# A nanobody against a bacterial ArsR-type helix-turn-helix protein

An arginine projected from a helix of the target, a bacterial HTH ArsR-type domain-containing protein, and met a pair of aspartates on the starting nanobody. The surrounding site mixed basic side chains with hydrophobic patches. All structures and binding effects described here were predicted from computer models, and none was measured.

Target sequence: MGAQLVKDKDSILQRYARVLKVLGNPLRLKIVTALMEKRCRVGKLTDCVNEKLPIISQQIAILRKEGLIEGDRDKNSIKYRIKDRFTKNLIQFVLKELNKENDY

Starting nanobody: QVQLVESGGGLVQAGGSLRLSCTASGYTGTFDLMAWYRQAPGKERELVAAIDSDGVALYADSVKGRFTISRDNTKNTVSLQMDSLKPEDTAVYYCNAGRFSDNVDIVNNFWGQGTQVTVSS

Co-folded model of the target and the binder:
């Protein structure tokens, strides 16, 4: 139990560090916060984050491969959502801090 | 060395169909993102469609509903089914494949030499 608990905790910290590294990119952070707020759908991300489609496509693929977001097929479109609780809580905190700026 | 070879281009009447194929050699892993780009004379190269390793696709608005991208990870092949072709689809089509590094800000991209698609009225 103790040895397994220590291994699990260290592995979890390594995962958290990876998530933080992936989100330490302004565009990826902007995309994930936009998805959390549901202020734009994936099909409108180019307008929502003011970036070109090739760049958005690449960043979405990175976020999916790193396990931060997942796609749900919804007929003629794909809805992305934040996949795990840690990432969701982290982005919720970021949004709370952003909302304190108010003029945002 | 990674090499991407396109095939399937050609001349077709408006309203017709073509299927492009691209096979990667010199790489045994799975590419993280495969894509088709196109470039018409005097225009910038633009993304047509992209597909990740899980098969999730994204399309340019100009081709949505007419083109379908697919991939075969076991053969490192990406395909583009092009239906209801229009003269404005005339371009050189380029295959692209990317590998994400451990530094997620660095992506290694590989390009094919391109295949001409010409759609006549």
């Amino acid at each position: 139990m103790g040895a397994q608990l220590v291994k699990d905790k260290d592995s979890i910290l390594q995962r958290y560090a990876r998530v933080l590294k992936v989100l330490g990119n302004p565009l990826r952070l902007k995309i994930v916060t936009a998805l959390m707020e549901k202020r734009c759908r994936v099909g409108k991300l180019t307008d929502c984050v003011n970036e070109k489609l090739p760049i958005i496509s690449q960043q979405i693929a990175i976020l999916r491969k790193e396990g931060l977001i997942e796609g749900d097929r919804d007929k003629n479109s794909i809805k992305y959502r934040i996949k795990d609780r840690f990432t969701k809580n982290l982005i919720q905190f970021v949004l709370k801090e952003l909302n304190k700026e108010n003029d945002y | 060395q990674v090499q991407l070879v396109e095939s399937g281009g050609g001349l077709v009447q408006a309203g017709g169909s073509l299927r492009l194929s691209c096979t990667a050699s010199g790489y045994t892993g799975t590419f993280d993102l495969m894509a088709w780009y196109r470039q018409a004379p005097g225009k910038e190269r633009e993304l047509v469609a992209a597909i990740d390793s899980d098969g999730v696709a994204l399309y340019a608005d100009s081709v949505k509903g007419r083109f379908t991208i697919s991939r075969d990870n076991t053969k490192n092949t990406v395909s583009l089914q092009m239906d209801s072709l229009k003269p404005e689809d005339t371009a050189v089509y380029y295959c692209n494949a990317g590998r994400f590094s451990d530094n997620v800000d660095i992506v290694n991209n590989f390009w094919g030499q391109g295949t001409q698609v010409t759609v006549s009225s």

Residues are numbered sequentially along each chain, without an antibody numbering scheme. The arginine was target Arg64, and its partners were Asp52 and Asp54 in CDR2, the nanobody's second binding loop. In CDR1, Asp32 paired with target Lys65. In CDR3, Phe100 lay against target Ala61, Ile62 and Lys65, while framework residues Tyr37 and Leu47 covered target Pro54.

A script made each mutant by changing the nanobody of the current lead, the best design up to that point, and the two were then compared.

## The CDR3 contact and the Arg64 helix

The first mutant changed arginine 99 to aspartate and valine 104 to isoleucine, both in CDR3, and it ranked worse than the starting design. Val104 had rested on target Val22, Arg28, Ile62 and Glu66, whereas Arg99 had no steady partner. The model could not place this mutant reliably, so contacts offered no explanation.

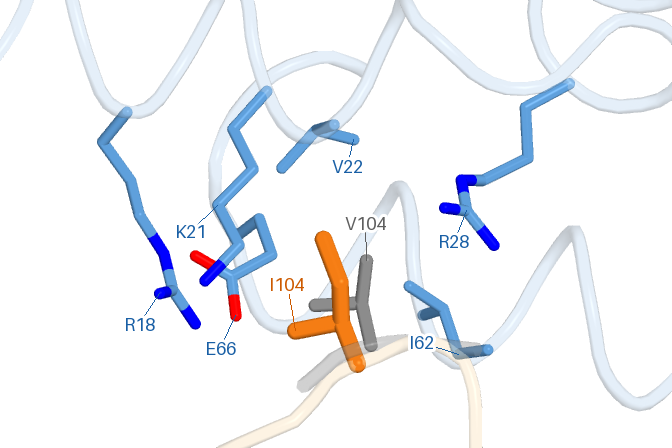
Valine 104 to isoleucine near target Val22, Arg28 and Ile62, with the old side chain gray, the new one orange and target residues blue. Each close-up shows one of several predicted models, with close polar atoms joined by dashes; the text follows the consensus of the predictions, so the two can differ.

Changing aspartate 52 to asparagine in CDR2 and aspartate 105 to glutamate in CDR3 brought a large predicted loss. No dependable complex emerged. Asp105 had made no steady contact, but Asp52 had formed a salt bridge with target Arg64. Asparagine has a similar shape without the charge, making loss of that bridge a plausible cause.

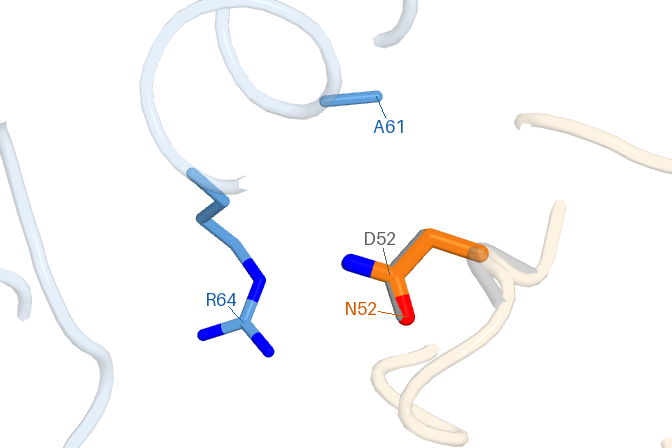
Aspartate 52 to asparagine, laid onto the earlier pose beside target Ala61 and Arg64.

With leucine 58 to isoleucine in CDR2 and asparagine 109 to aspartate in CDR3, the nanobody was far less likely to bind, by the model. Its placement became uncertain. Leu58 had lain against target Leu53 and Ser57, where isoleucine's branch near the backbone might fit poorly. Asn109 had no steady partner, although an indirect effect remained possible.

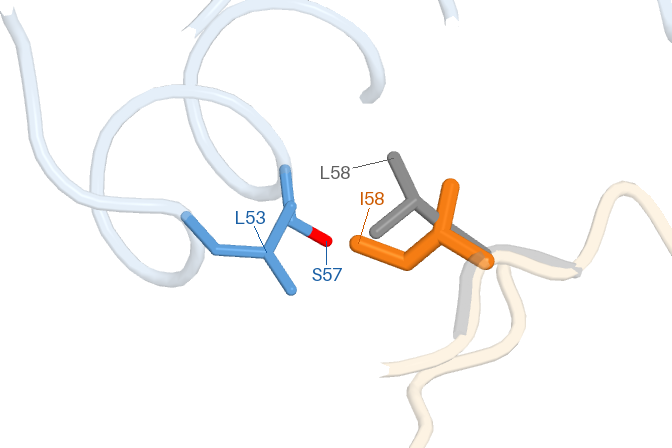
Leucine 58 to isoleucine, overlaid on the earlier pose with target Leu53 and Ser57.

A mutant combining valine 56 to isoleucine in CDR2 with valine 104 to isoleucine underperformed in silico. Ile56 still touched target Arg64, and nanobody Gly55 gained a backbone hydrogen bond to target Arg73. Ile104, however, traded target Arg28 and Glu66 for Arg18 and Lys21, suggesting that the extra bulk seated CDR3 less favorably.

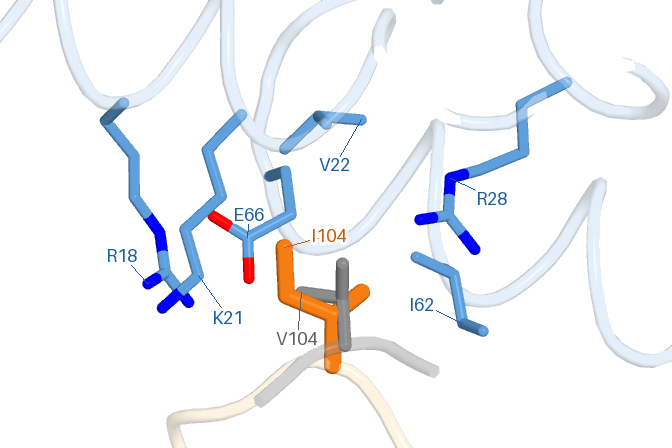
Valine 104 to isoleucine among target Arg18, Lys21, Val22, Arg28, Ile62 and Glu66.

Aspartate 54 to glutamate, together with serine 101 to glutamate in CDR3, weakened the modelled interaction. Glu54 kept the bridge to target Arg64. Ser101 had grazed target Arg18, but Glu101 found no steady partner. Although nanobody Asp102 gained a bridge to Arg18, nanobody Val104 lost contact with target Arg28. Extra negative charge was evidently not enough, even on this basic surface.

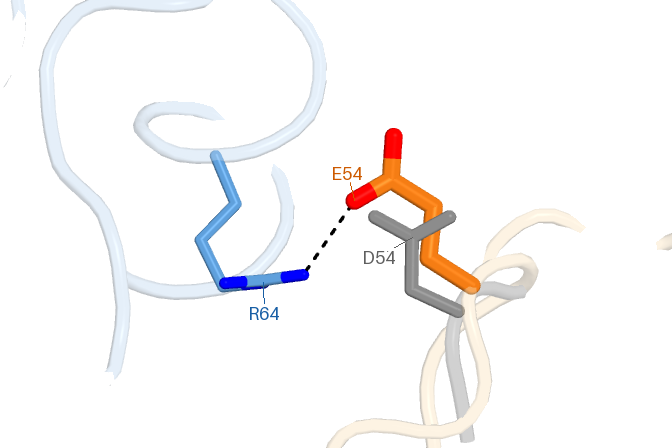
Aspartate 54 to glutamate beside target Arg64.

Leucine 33 to threonine in CDR1 and valine 104 to glutamine also gave a predicted loss. Gln104 kept valine's neighbors and formed a hydrogen bond to target Glu66. The smaller Thr33 gave up leucine's contact with target Gln58 and only brushed Ala61, while nanobody Phe100 lost target Lys65. The lost packing may have outweighed the new bond.

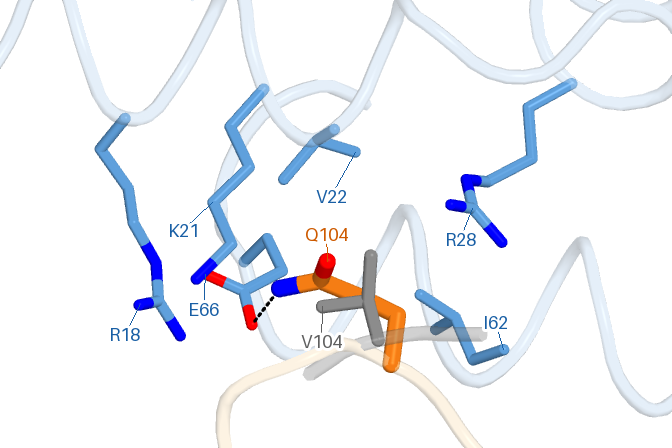
Valine 104 to glutamine near target Val22, Arg28, Ile62 and Glu66.

## CDR2, the target strands and the CDR3 contact

Valine 56 to methionine and alanine 57 to proline, neighbors in CDR2, strengthened the modelled interaction, and this mutant became the current lead. Valine had reached only target Arg64, but the longer, flexible methionine extended to Gly71 and Ile78 on the target's strands. Ala57 had skimmed Ile78, whereas Pro57 lay against target Arg73 and may have stiffened the loop. The broader coverage probably helped, though neither change was tested alone.

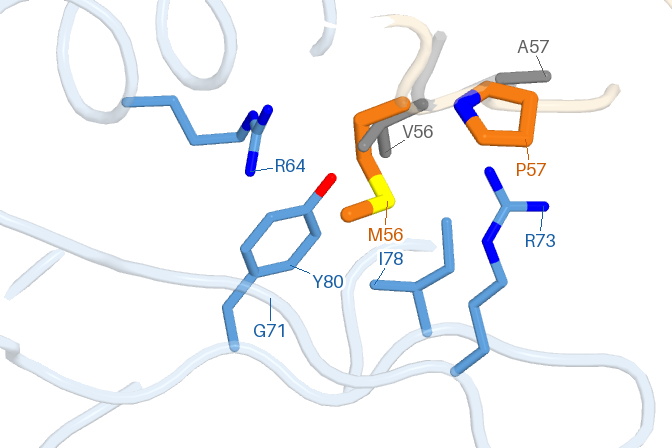
Valine 56 to methionine and alanine 57 to proline with target Arg64, Gly71, Arg73, Ile78 and Tyr80.

The next mutant, methionine 56 to serine with valine 104 to isoleucine, ranked below the new lead. The nanobody adopted a different pose, with Ser56 against target Lys52 and Ile104 among target Ile31, Leu35, Leu45, Ile60 and Tyr80. Serine was probably too short to preserve methionine's packing, although isoleucine 104 had also appeared in earlier losses.

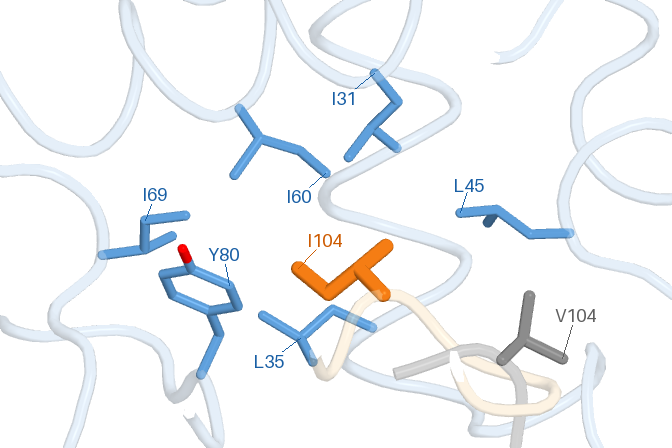
Valine 104 to isoleucine near target Ile31, Leu35, Leu45, Ile60 and Tyr80, with the old binder laid onto the new pose.

Aspartate 54 to tryptophan plus valine 104 to glutamate ranked far worse. The model found no convincing arrangement. One change replaced a partner of target Arg64 with a bulky ring, and the other put a charge where valine had touched hydrophobic target Val22 and Ile62. Either could have been costly.

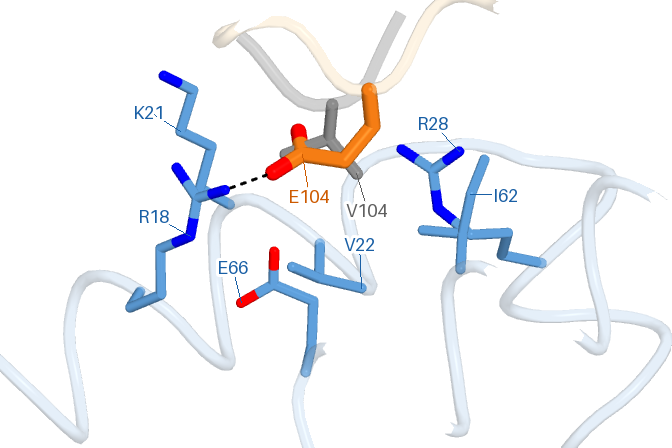
Valine 104 to glutamate near target Val22, Arg28, Ile62 and Glu66.

A large predicted loss followed aspartate 52 to valine and proline 57 to aspartate. Val52 touched target Ala61 but could not bridge to Arg64, and nanobody Leu58 shifted from target Leu53 to Ile60. Asp57 replaced proline's packing on target Arg73 with a salt bridge, which apparently did not compensate.

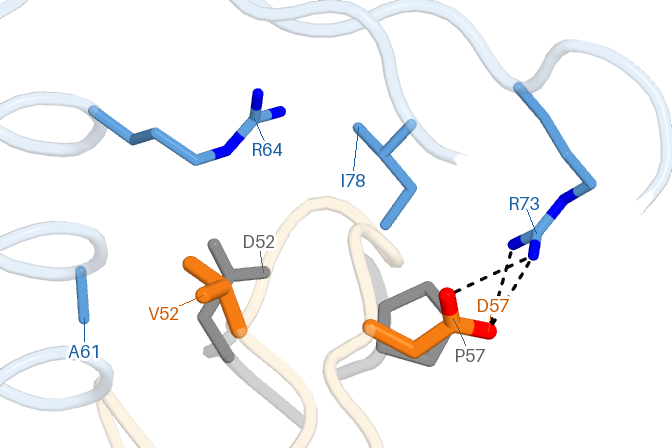
Proline 57 to aspartate and aspartate 52 to valine with target Ala61, Arg64, Arg73 and Ile78.

## CDR3 and the acidic residues of the other loops

Aspartate 102 to glutamate and isoleucine 106 to phenylalanine, both in CDR3, left the ranking about the same. Glu102 retained the hydrogen bond to target Arg18, a backbone contact that need not depend on side-chain length. Phe106 kept isoleucine's contact with target Gln58 but not Ile62. The lead was retained.

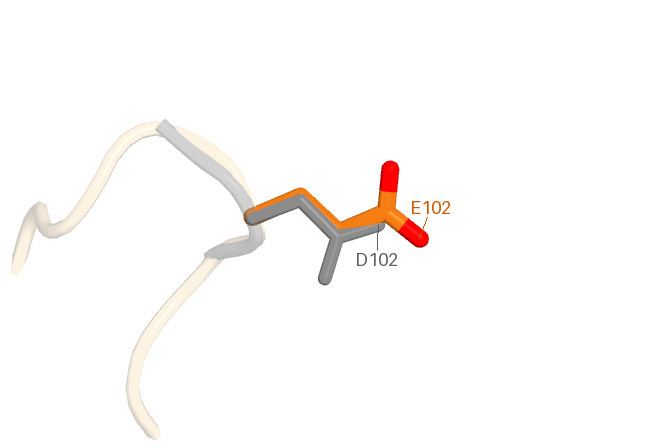
Aspartate 102 to glutamate, with no target residue close enough to be drawn.

When aspartate 54 to tryptophan was paired with asparagine 103 to histidine in CDR3, the modelled interaction became much weaker. Trp54 lay against target Arg64 and Lys65 in place of the salt bridge, and His103 lost asparagine's hydrogen bond to target Lys21. Packing by the large ring seemingly could not make up for the polar contacts.

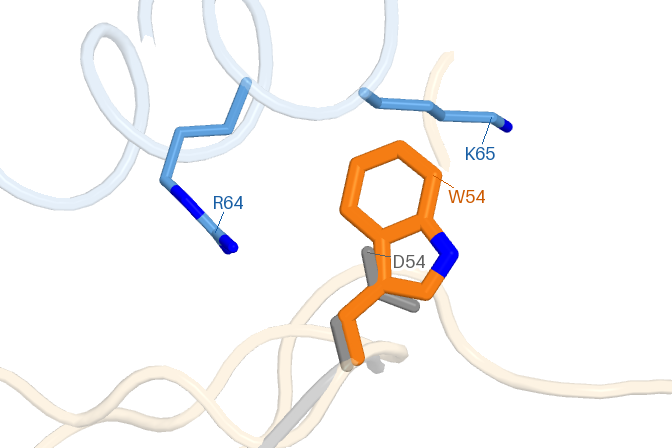
Aspartate 54 to tryptophan beside target Arg64 and Lys65.

Aspartate 52 to tryptophan with proline 57 to aspartate underperformed badly in silico. No trustworthy pose was found for this mutant, which removed both Asp52's bridge to target Arg64 and the proline against target Arg73. Asparagine, valine and tryptophan at position 52 had now all accompanied large losses, pointing to their shared lack of charge.

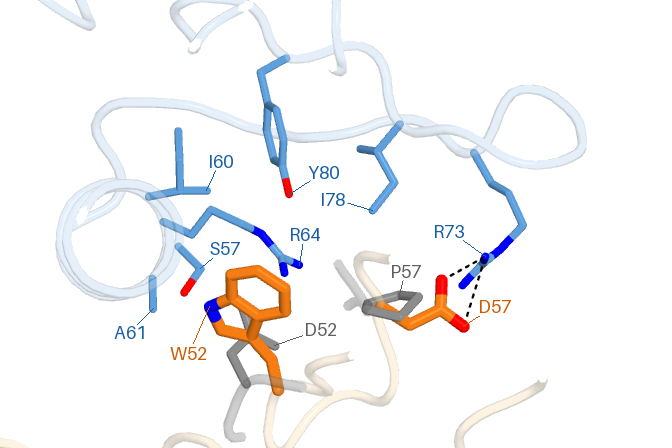
Aspartate 52 to tryptophan and proline 57 to aspartate near target Ala61, Arg64, Arg73 and Ile78.

The mutant carrying aspartate 32 to alanine and isoleucine 106 to leucine was much less likely to bind, by the model. Its position on the target was unresolved. Alanine could not reproduce Asp32's packing and salt bridge with target Lys65. That seemed the likelier cause, since position 106, beside target Gln58 and Ile62, had accepted phenylalanine.

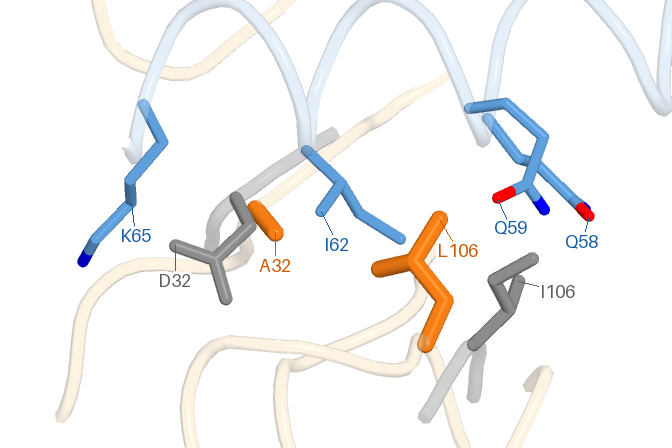
Isoleucine 106 to leucine and aspartate 32 to alanine with target Gln58, Ile62 and Lys65.

Phenylalanine 100 to lysine and asparagine 108 to serine, both in CDR3, produced a steep predicted loss. Again the model settled on no clear complex. Phe100 had covered target Ala61, Ile62 and Lys65, where lysine would offer less hydrophobic surface and might be repelled. The shorter serine may also have lost Asn108's hydrogen bond to target Gln58.

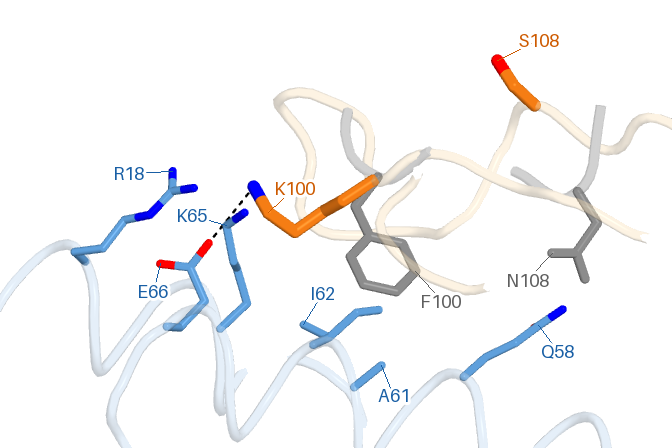
Phenylalanine 100 to lysine and asparagine 108 to serine near target Gln58, Ala61, Ile62 and Lys65.

## The surfaces around Arg28 and Arg18

Aspartate 54 to glycine with valine 104 to proline outperformed the current lead in silico and replaced it. Gly54 hardly touched target Arg64, so this salt bridge was dispensable here. Pro104 kept valine's contacts with target Val22 and Arg28, exchanged Ile62 for Lys21, and made a backbone hydrogen bond to Arg28.

Nearby, nanobody Asp105 gained a bridge to Arg28 and a hydrogen bond to target Asn25. Nanobody Val107 replaced Ile106 against target Gln58, and nanobody Asn103 lost its bond to Lys21. Proline restricts the backbone and may have set CDR3 in a better shape, but glycine's contribution could not be separated.

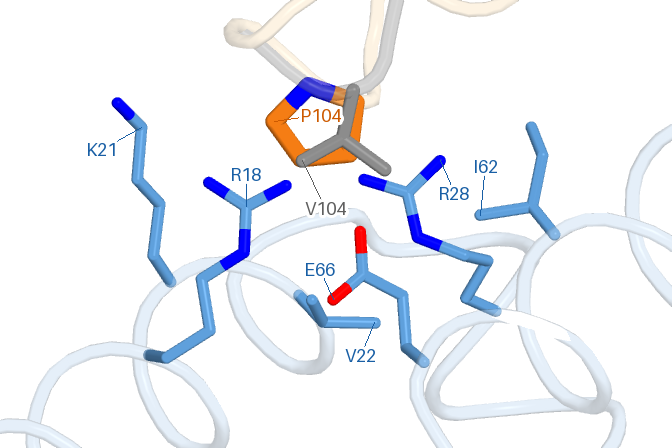
Valine 104 to proline among target Lys21, Val22, Arg28 and Ile62.

Against this lead, glycine 54 to tryptophan and aspartate 102 to tryptophan ranked far worse. The mutant could not be docked with confidence. Asp102 had held target Arg18 through both a backbone hydrogen bond and a salt bridge, and tryptophan could not supply the charge. Bulk beside target Arg64 was also suspect, as every Trp54 mutant had fared poorly.

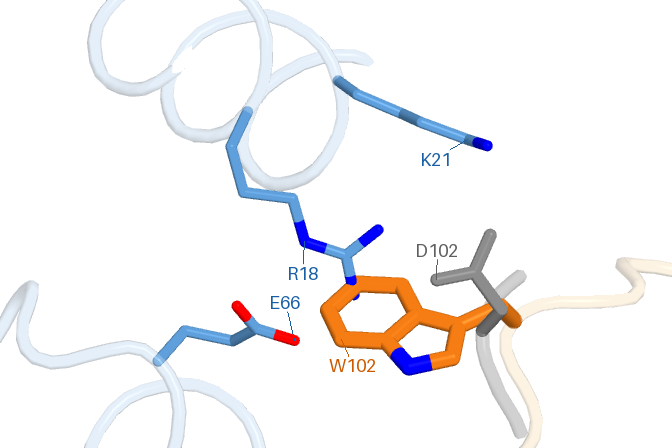
Aspartate 102 to tryptophan, laid onto the earlier pose near target Arg18, Lys21 and Glu66.

Proline 57 to glutamate and tyrosine 59 to phenylalanine, both in CDR2, made little predicted difference, and the lead stood. Glu57 exchanged proline's packing on target Arg73 and Ile78 for a salt bridge to Arg73, apparently an even trade. Phe59, like the tyrosine, only grazed target Leu53. This tolerance of an acid cast further suspicion on position 52 in the Asp57 mutants.

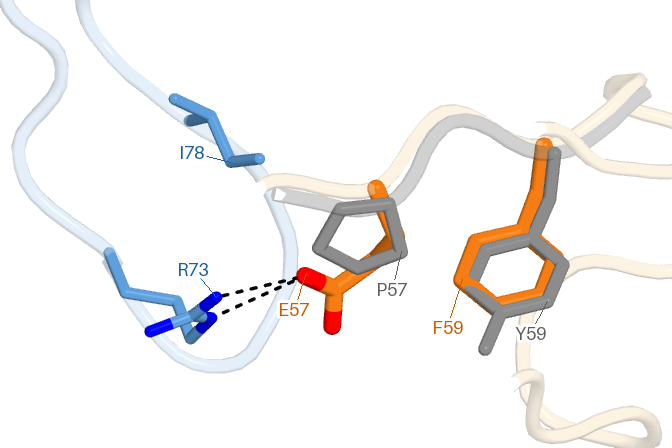
Proline 57 to glutamate and tyrosine 59 to phenylalanine with target Arg73 and Ile78.

Aspartate 32 to asparagine combined with aspartate 102 to leucine greatly weakened the modelled interaction. No reliable pose remained. The changes removed the charges that had paired with target Lys65 and Arg18, respectively, so either lost bridge could have been responsible.

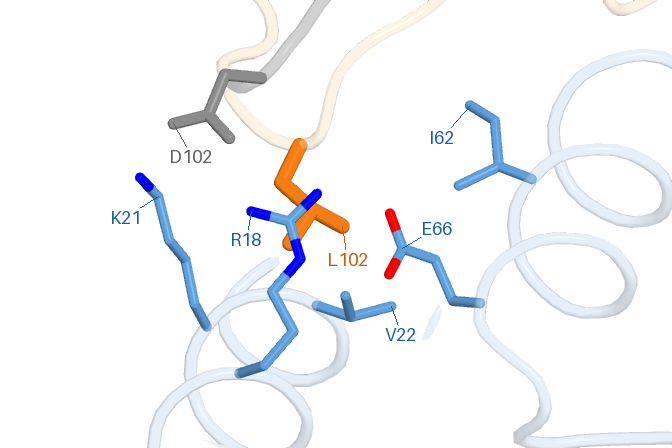
Aspartate 102 to leucine, overlaid on the earlier pose near target Arg18, Lys21 and Val22.

## The interface as a whole

The best design carried aspartate 54 to glycine, valine 56 to methionine, alanine 57 to proline and valine 104 to proline. It ranked far better than the start, although its predicted interface was only moderately confident.

Final nanobody: QVQLVESGGGLVQAGGSLRLSCTASGYTGTFDLMAWYRQAPGKERELVAAIDSGGMPLYADSVKGRFTISRDNTKNTVSLQMDSLKPEDTAVYYCNAGRFSDNPDIVNNFWGQGTQVTVSS

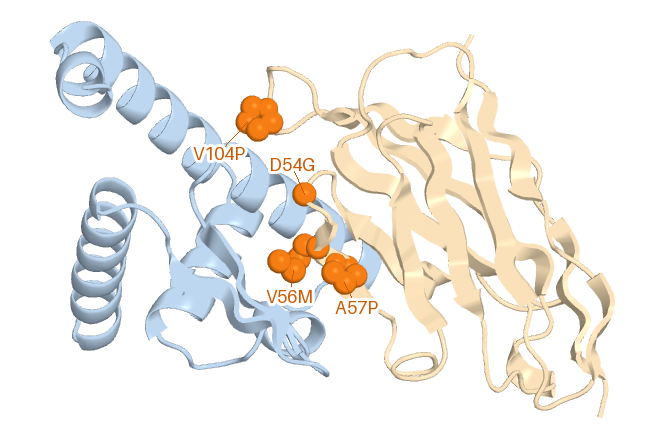
The final complex, with the target pale blue, the nanobody pale orange and side chains that differ from the start as orange spheres.

Because changes came in pairs, preferences at single positions were inferences. The predictions favored acids facing the target's basic residues: Asp32 at Lys65, Asp52 at Arg64, Asp102 (or glutamate) at Arg18, and Asp105 at Arg28.

They also favored hydrophobic cover, with nanobody Phe100 over target Ala61 and Ile62, Leu33 against target Gln58, and Leu58, Leu47 and Tyr37 around target Leu53 and Pro54. A long, flexible Met56 reached the target's strands at Gly71, Ile78 and Tyr80, while either proline or glutamate at position 57 suited target Arg73. Proline at 104, beside target Val22 and Arg28, was favored together with glycine at 54.

The predictions argued against neutralizing positions 32, 52 or 102, placing tryptophan at 54, shortening 56 to serine, putting a positive charge at 100, or using isoleucine, glutamine or glutamate at 104.